# Shaping a minibinder against a pentatricopeptide repeat protein

The surface covered by the binder was a largely helical face of a pentatricopeptide repeat-containing protein from rosids, where tyrosines and aliphatic side chains lay among polar and charged ones. Structures and outcomes alike were computed rather than measured, so every effect on binding is a prediction.

Target sequence: MKESGSKPSTSTLNILINEYAKVDGAIESTKLLELMSQEENIQPNDRTYNHLVKAWCNRKNIKEARNVVYKMLASSGIYPNVVMYNTIARAYAEVAKTYKAEQMIFEMQTNKVAPNECACGIIVSGYSKEGNTTDALRFVYRMKELGL

Starting sequence of the 92-residue minibinder: MSPELEEALDAARELLEALKELYRKEKNPADKKMKKDAIKNIKKLIAGAEQGDKEAAKHLYMIVSNMPYAPDIQWTRTIERMMRAYLAWAAQ

Co-folded model of the target and the binder:
Amino acid sequence: MKESGSKPSTSTLNILINEYAKVDGAIESTKLLELMSQEENIQPNDRTYNHLVKAWCNRKNIKEARNVVYKMLASSGIYPNVVMYNTIARAYAEVAKTYKAEQMIFEMQTNKVAPNECACGIIVSGYSKEGNTTDALRFVYRMKELGL
Amino acid sequence: MSPELEEALDAARELLEALKELYRKEKNPADKKMKKDAIKNIKKLIAGAEQGDKEAAKHLYMIVSNMPYAPDIQWTRTIERMMRAYLAWAAQ
């Protein structure tokens, strides 16, 4: 696959990044984003970042998914939405790091986004699969205290 | 300034010093520039939070929570301290 010599729009970039992500092209999508950002002063949107985060999570490379979130915050000033939080939280739970998934839930609160049933379910299921009933119960009580 | 915010800023200052050390040791020019930009950004956000800018404090928390570095366990513990103190402050 070849990058065009033309200067594609944000819409075109999002389409290309999504197509790469569908075929497990997280590295290619990240390279494309970096090149476009440097040369064309085009600002990626939250949809572009969501696709990249999902692509890295599908590869079980949560470190790179978090690096995408960092770039989104630092370069574009875009805060993660519910979909992105849930994607990363699920990825952490899948690799038995549910305590880090729980930290994503509290980041949601900082961004004034209430955790939903899906997010809470990810945490409880993750702790249960890890055999960590102590942290599962602690999380449930903490959610009840916060009225969630 | 509340004790919780002050503790969060103390932890952020410790992370800033650790990041400066990572910057000094970094040999890759692109990674070194990224660390330099992060240092500049974090310094600005700490200063804003010290002067009562709640958005600077929020952005500082979000940036620090998502930094891709984990050079040692002390870094991880300092991140956890910063996050815990910030969330306690923000809940008030």
């Amino acid at each position: 696959m070849k990058e065009s010599g033309s200067k594609p729009s944000t819409s075109t970039l999002n389409i290309l990044i999504n197509e790469y992500a569908k075929v497990d092209g997280a590295i290619e999508s990240t390279k494309l984003l970096e090149l476009m950002s440097q040369e064309e002063n085009i600002q990626p949107n939250d949809r572009t970042y969501n696709h990249l985060v999902k692509a890295w999570c599908n590869r079980k490379n949560i470190k790179e998914a978090r690096n995408v979130v960092y770039k989104m915050l630092a370069s574009s000033g875009i805060y993660p939405n519910v979909v992105m939080y849930n994607t990363i939280a699920r990825a952490y739970a899948e690799v038995a790091k549910t305590y880090k998934a729980e930290q994503m839930i509290f980041e949601m609160q900082t961004n004034k986004v209430a955790p939903n049933e899906c997010a809470c379910g990810i945490i409880v299921s993750g702790y249960s699969k890890e055999g960590n009933t102590t942290d599962a119960l602690r999380f449930v009580y903490r959610m009840k205290e916060l009225g969630l | 300034m509340s004790p919780e915010l002050e503790e969060a800023l103390d932890a952020a200052r410790e992370l800033l010093e650790a990041l400066k050390e990572l910057y000094r040791k970094e040999k890759n020019p692109a990674d070194k520039k990224m660390k330099k930009d992060a240092i500049k950004n974090i310094k600005k956000l700490i200063a804003g939070a010290e002067q009562g800018d709640k958005e600077a404090a929020k952005h500082l928390y979000m940036i620090v929570s998502n930094m891709p570095y984990a050079p040692d366990i002390q870094w991880t513990r300092t991140i956890e301290r910063m996050m815990r103190a910030y969330l306690a402050w923000a809940a008030q």

At the start, binder helix 3 made most of the contacts, laying Met62, Ile63, Asn66 and Met67 across the patch around target Tyr70 and Leu73. In each round, a script applied mutations to the best design so far. Below, residues belong to the binder unless marked as the target's.

## Helices 2 and 3 and the adjoining loop

Round 1 introduced D37N in helix 2, where Asp37 had no stable contact with the target. The variant ranked better and was carried forward. Asn37 rested against target Ser75, and Lys33 and Met34 gained backbone-mediated hydrogen bonds to target Ser37 and Ser75, respectively, although helices 3 and 4 lost some packing. Removing the charge may have helped helix 2 settle against the target in this background.

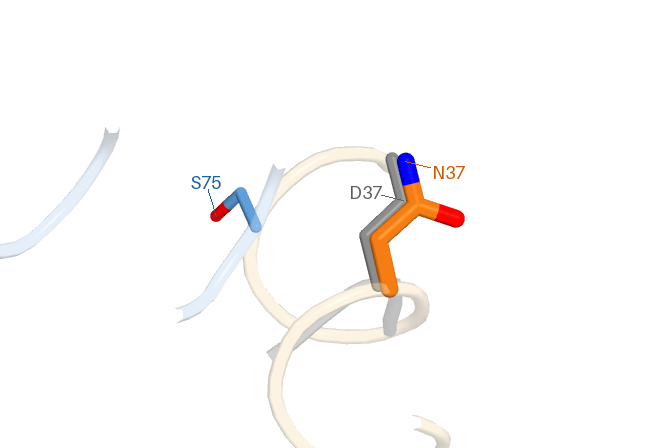
D37N beside target Ser75, with the old binder laid onto the new pose, the old side chain in gray, the new one in orange and the target residue in blue. In every panel, a dashed line is a polar contact in that particular model; the text goes by what most predictions agree on, which may be fewer bonds.

Round 2 combined H59R+N66L+P68Q in helix 3. His59 had hydrogen-bonded to target Tyr79 and the backbone of target Leu73. Asn66 had bonded to target Arg66 and touched target Val69 and Tyr70, while Pro68 lay on that same tyrosine. Ranking better, this became the best design so far. Arg59 kept the bond to target Tyr79, Leu66 covered target Val69 and Tyr70, and Gln68 grazed target Lys63. Tyr69 also engaged target Arg66, and Ala70 met target Tyr70. Leucine plausibly suited its nonpolar neighbors, but no single mutation could be credited.

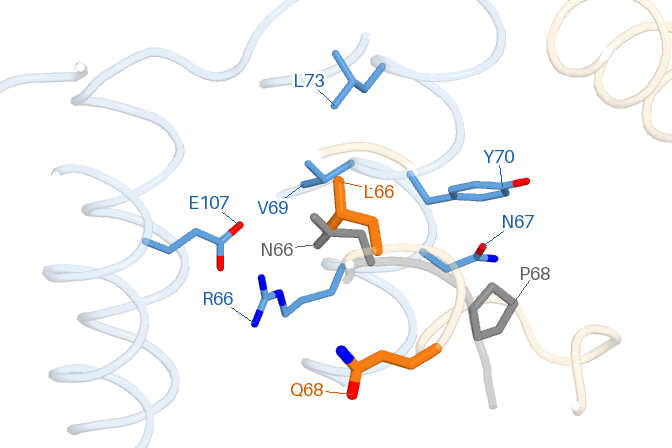
N66L and P68Q with target Arg66, Asn67, Val69, Tyr70, Leu73 and Glu107.

In round 3, M62Q+L66V+Y69E replaced Met62, which touched target Leu73, Tyr79 and Asn111; Leu66, on target Val69 and Tyr70; and Tyr69, along target Lys63, Arg66 and Asn67. The result ranked far worse, and the binder could not be placed reliably. Losing nonpolar bulk at three interface positions together was a likely cause.

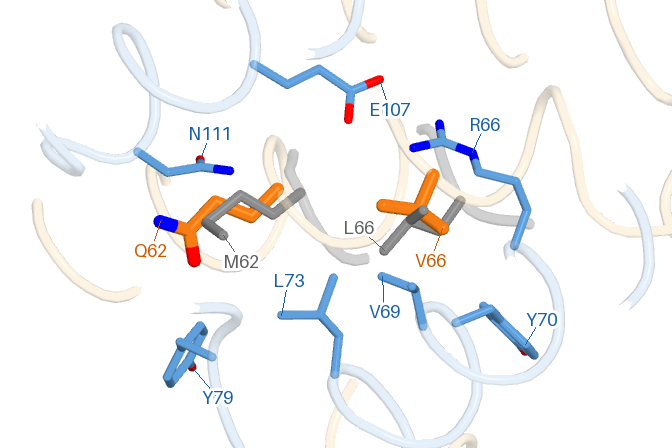
M62Q and L66V among target residues including Val69, Tyr70, Leu73 and Tyr79.

Round 4 tested A30Y+A38W in helix 2, where Ala30 met target Glu34 and Ala38 met target Ala74. It ranked far worse and yielded no trustworthy arrangement of the complex. Alanine lets helices approach closely, so one or both aromatic replacements probably lacked room.

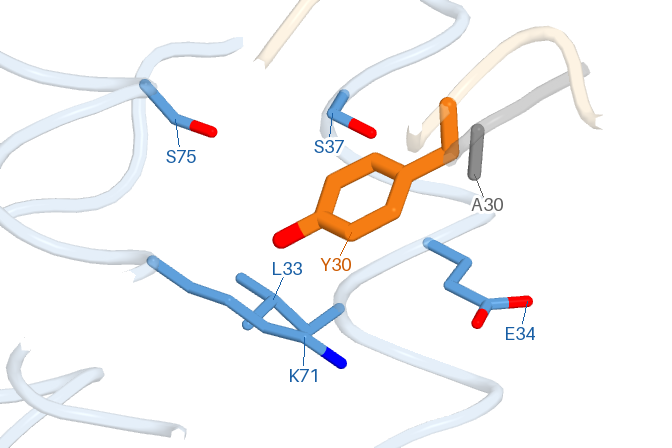
A30Y near target Leu33, Glu34, Ser37, Lys71 and Ser75.

Ala70, in the loop after helix 3, lay against target Tyr70 when round 5 made A70W. This mutant ranked far worse. Its position on the target was uncertain, suggesting that an indole could not fit where a methyl group had.

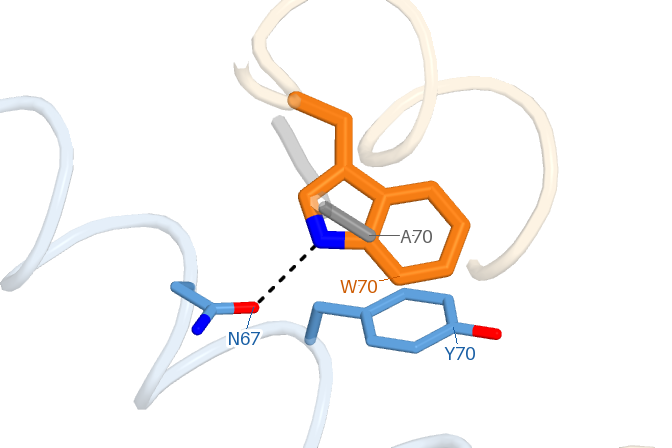
A70W beside target Asn67 and Tyr70.

Round 6 brought K33F+M62Y+I73L. Lys33 had bonded to the backbone of target Ser37 and formed a salt bridge with target Glu40, Met62 had touched target Leu73, Tyr79 and Asn111, and loop residue Ile73 had met target Tyr70. The ranking was essentially unchanged, and the mutations were not kept. Phe33 retained only packing against target Ser37, and the new leucine stayed on target Tyr70. Tyr62 preserved methionine's contacts and added hydrogen bonds to target Tyr85 and Glu107. Polar gains there may have offset the losses at position 33.

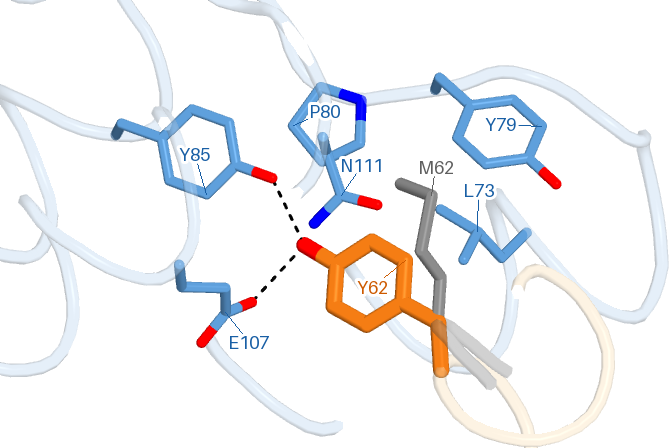
M62Y with target Leu73, Tyr79, Pro80, Tyr85, Glu107 and Asn111.

In round 7, R59I replaced the arginine that lay against target Tyr79 and hydrogen-bonded to it. The design ranked far worse, with no dependable docking. A short, branched hydrocarbon presumably could not meet the tyrosine as the flat, polar groups of arginine and histidine had.

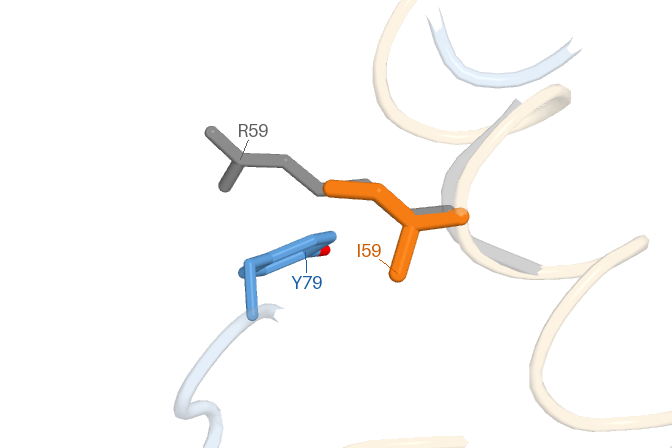
R59I beside target Tyr79, with the variant laid onto the earlier design's pose.

Round 8 paired M62S+L66W, altering the methionine on target Leu73, Tyr79 and Asn111 and the leucine on target Val69 and Tyr70. The pair ranked about level with the best design so far, which stayed in place. Ser62 bonded to target Asn111, while Trp66 spread to target Arg66, Leu73, Tyr85, Ile88 and Met104. The larger residue may have compensated for the smaller one a helical turn away. Arg59 lost its hydrogen bond to target Tyr79, so that bond alone was unlikely to explain round 7.

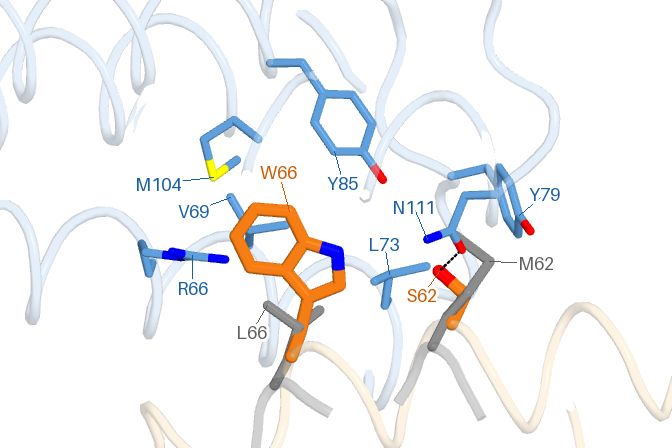
M62S and L66W with target Arg66, Val69, Leu73, Tyr79, Tyr85, Met104 and Asn111.

## The edges of the interface

Round 9 made Q68M near the end of helix 3, where Gln68 only brushed target Lys63. It ranked far worse, and no reliable complex emerged. The contacts did not explain so large an effect.

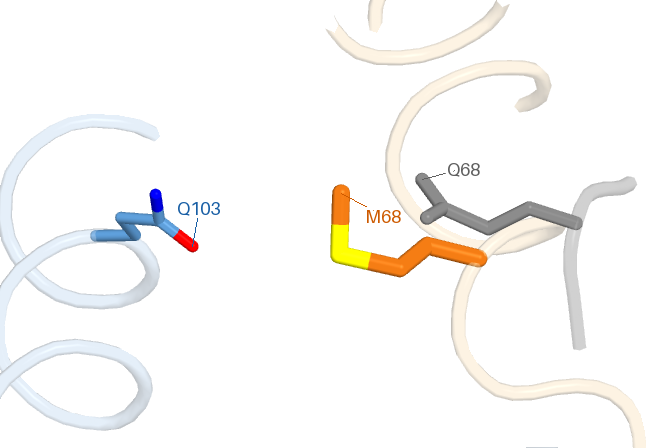
Q68M shown with target Gln103.

Round 10 introduced K58L+R77E. Lys58 in helix 3 had skimmed target Thr110, Asn111 and Lys112, whereas Arg77 in helix 4 had no lasting target contact. The variant ranked better, and both mutations were retained. Leu58 settled against target Asn111 and Lys112, Tyr61 gained target Thr110, and Met62 gained target Pro80. Exchanging a positive charge near a target lysine for nonpolar packing plausibly helped. Glu77 made no steady contact, but an indirect contribution could not be excluded.

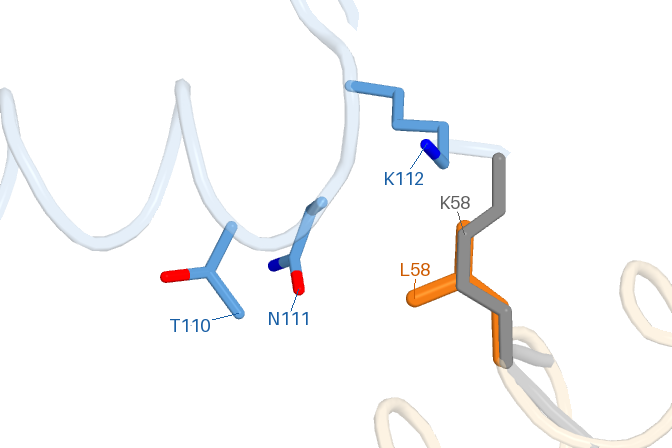
K58L beside target Thr110, Asn111 and Lys112.

Asn41 in helix 2 hydrogen-bonded to the backbone of target Ala74 and Ser75. Its mutation in round 11, N41I, ranked worse. Ile41 made only glancing contact with target Leu73, Ala74, Ser75 and Gly77, and Arg59 lost its bond to target Tyr79. Exposed backbone at the end of a target helix probably favored an amide partner, a role isoleucine cannot fill.

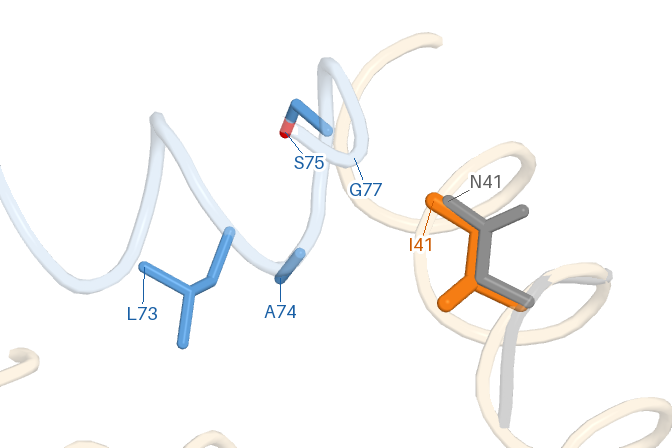
N41I with target Leu73, Ala74, Ser75 and Gly77.

Round 12 applied N37D+L66Q+E80F. Asn37 had bonded to target Ser75, Leu66 had covered target Val69, Tyr70 and Leu73, and Glu80 in helix 4 had no persistent partner on the target. The ranking hardly moved, and the set was not adopted. Asp37 still touched target Ser75 without the hydrogen bond, Gln66 kept leucine's contacts while bonding to target Glu107, and Phe80 stayed unengaged. Gains and losses may have cancelled, or the benefit of Asn37 may have depended on its background.

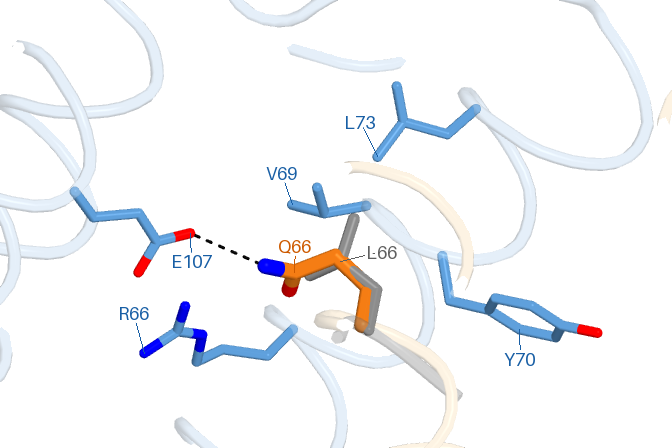
L66Q among target Arg66, Val69, Tyr70, Leu73 and Glu107.

In round 13, A38R+R59W changed the alanine facing target Ala74 and the arginine bonded to target Tyr79. This combination ranked far worse, leaving the binding geometry unresolved. Crowding at position 38 would agree with round 4, and a need for arginine's chemistry with round 7, but the effects could not be separated.

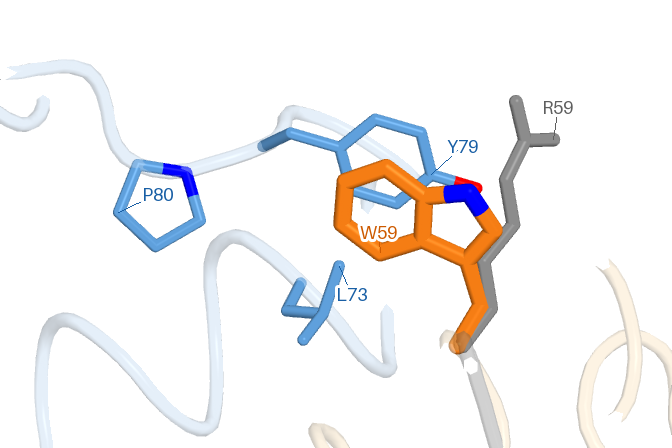
R59W near target Leu73, Tyr79 and Pro80, with the variant laid onto the earlier design's pose.

## The two ends of helix 3

Round 14 tested Y69I, where Tyr69 hydrogen-bonded to target Arg66 and lay against target Arg66 and Asn67. The mutant ranked far worse and had no convincing placement. Isoleucine lacks both the ring and the hydroxyl, either of which may have been needed along this polar stretch.

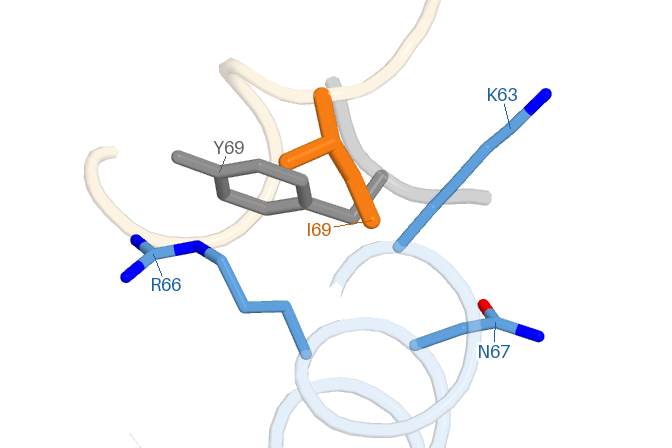
Y69I beside target Lys63, Arg66 and Asn67.

Toward the other end of the helix, round 15 made L58W at the leucine touching target Asn111 and Lys112. It ranked worse. Trp58 met target Thr110 and bonded to target Asn111, and Glu55 gained a salt bridge with target Lys112, but Tyr61 and Met62 lost their contacts with target Thr110 and Pro80. The bulky ring seemingly disturbed packing that mattered more than the added polar interactions.

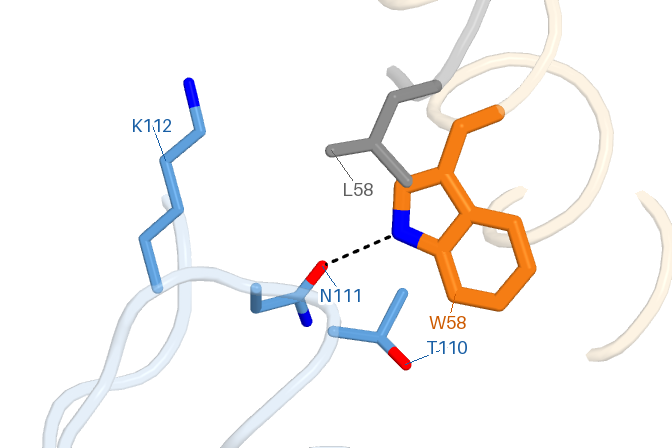
L58W with target Thr110, Asn111 and Lys112.

Round 16 combined R59Y+Y69W+A70R, replacing the respective partners of target Tyr79, Arg66 and Tyr70. The design ranked far worse, without a credible bound arrangement. Each position had already proved sensitive to a single mutation, so any of these changes could have been responsible.

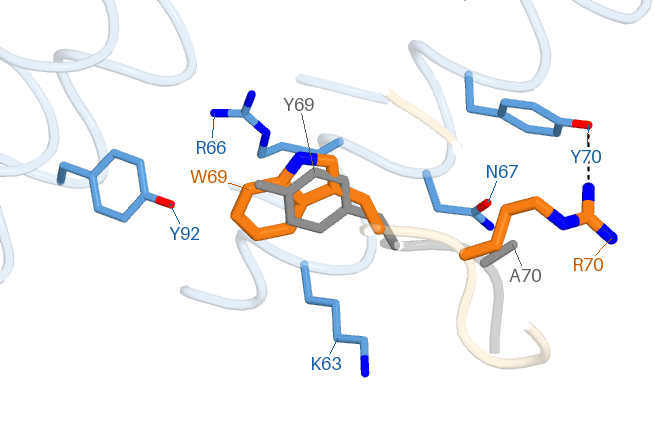
Y69W and A70R with target Lys63, Arg66, Asn67, Tyr70 and Tyr92.

Round 17, L19D+M67E, concerned two neighbors of target Tyr70: Leu19 in helix 1 grazed the ring, and Met67 rested on it. A far worse ranking followed, and the binder's placement was uncertain. Carboxylates are costly to bury and may have disrupted either this nonpolar contact or the binder's own fold.

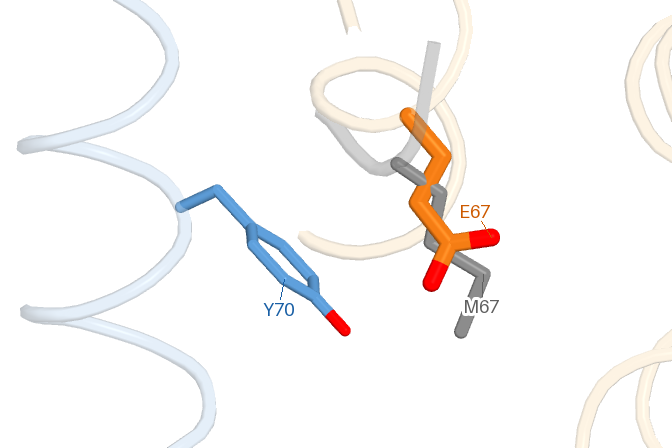
M67E beside target Tyr70, with the variant laid onto the earlier design's pose.

Round 18 introduced R59Q+Q68Y+Y69D, where Arg59 and Tyr69 had bonded to target Tyr79 and Arg66, and Gln68 had lightly touched target Lys63. The variant ranked far worse. Gln59 met target Tyr79 without a hydrogen bond, Tyr68 found no steady partner, and Asp69 formed a salt bridge with target Arg66 but did not touch target Asn67. Asn41, Leu58 and Tyr61 also lost contacts. The new charge pair apparently could not repay these scattered losses.

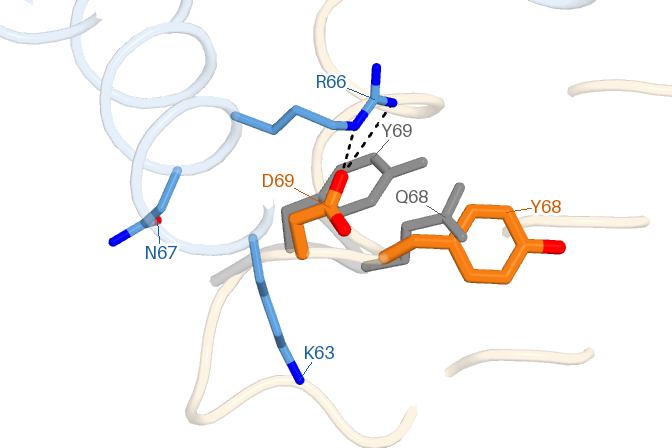
Q68Y and Y69D with target Lys63, Arg66 and Asn67.

## The interface as a whole

The best design overall came from round 10 and carried D37N+K58L+H59R+N66L+P68Q+R77E. It ranked far better than the starting design, and its interface was predicted with confidence.

Final sequence: MSPELEEALDAARELLEALKELYRKEKNPADKKMKKNAIKNIKKLIAGAEQGDKEAALRLYMIVSLMQYAPDIQWTETIERMMRAYLAWAAQ

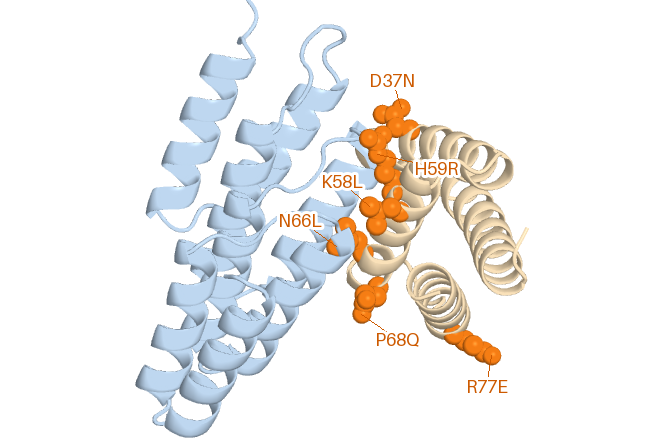
The whole final complex, with the target in pale blue, the binder in pale orange and the side chains that differ from the start as orange spheres.

The predictions favored a nonpolar center, with Met62, Ile63, Leu66 and Met67 covering target Val69, Tyr70, Leu73, Ala74 and Pro80. Within combined mutations, position 62 also tolerated tyrosine or serine, and position 66 tryptophan or glutamine, though without net gain. Around that center, the preferred side chains were arginine at 59 for target Tyr79, tyrosine at 69 for target Arg66, and asparagines at 37 and 41 for the end of the target helix at Ala74 and Ser75. Leucine at 58 suited target Asn111 and Lys112 better than tryptophan did.

The predictions disfavored isoleucine at 41, 59 or 69, tryptophan in place of the closely packed Ala70 and, for no evident reason, methionine at 68. On the less certain evidence of paired mutations, they also favored keeping Ala30 and Ala38 small and keeping acidic side chains away from positions 19 and 67.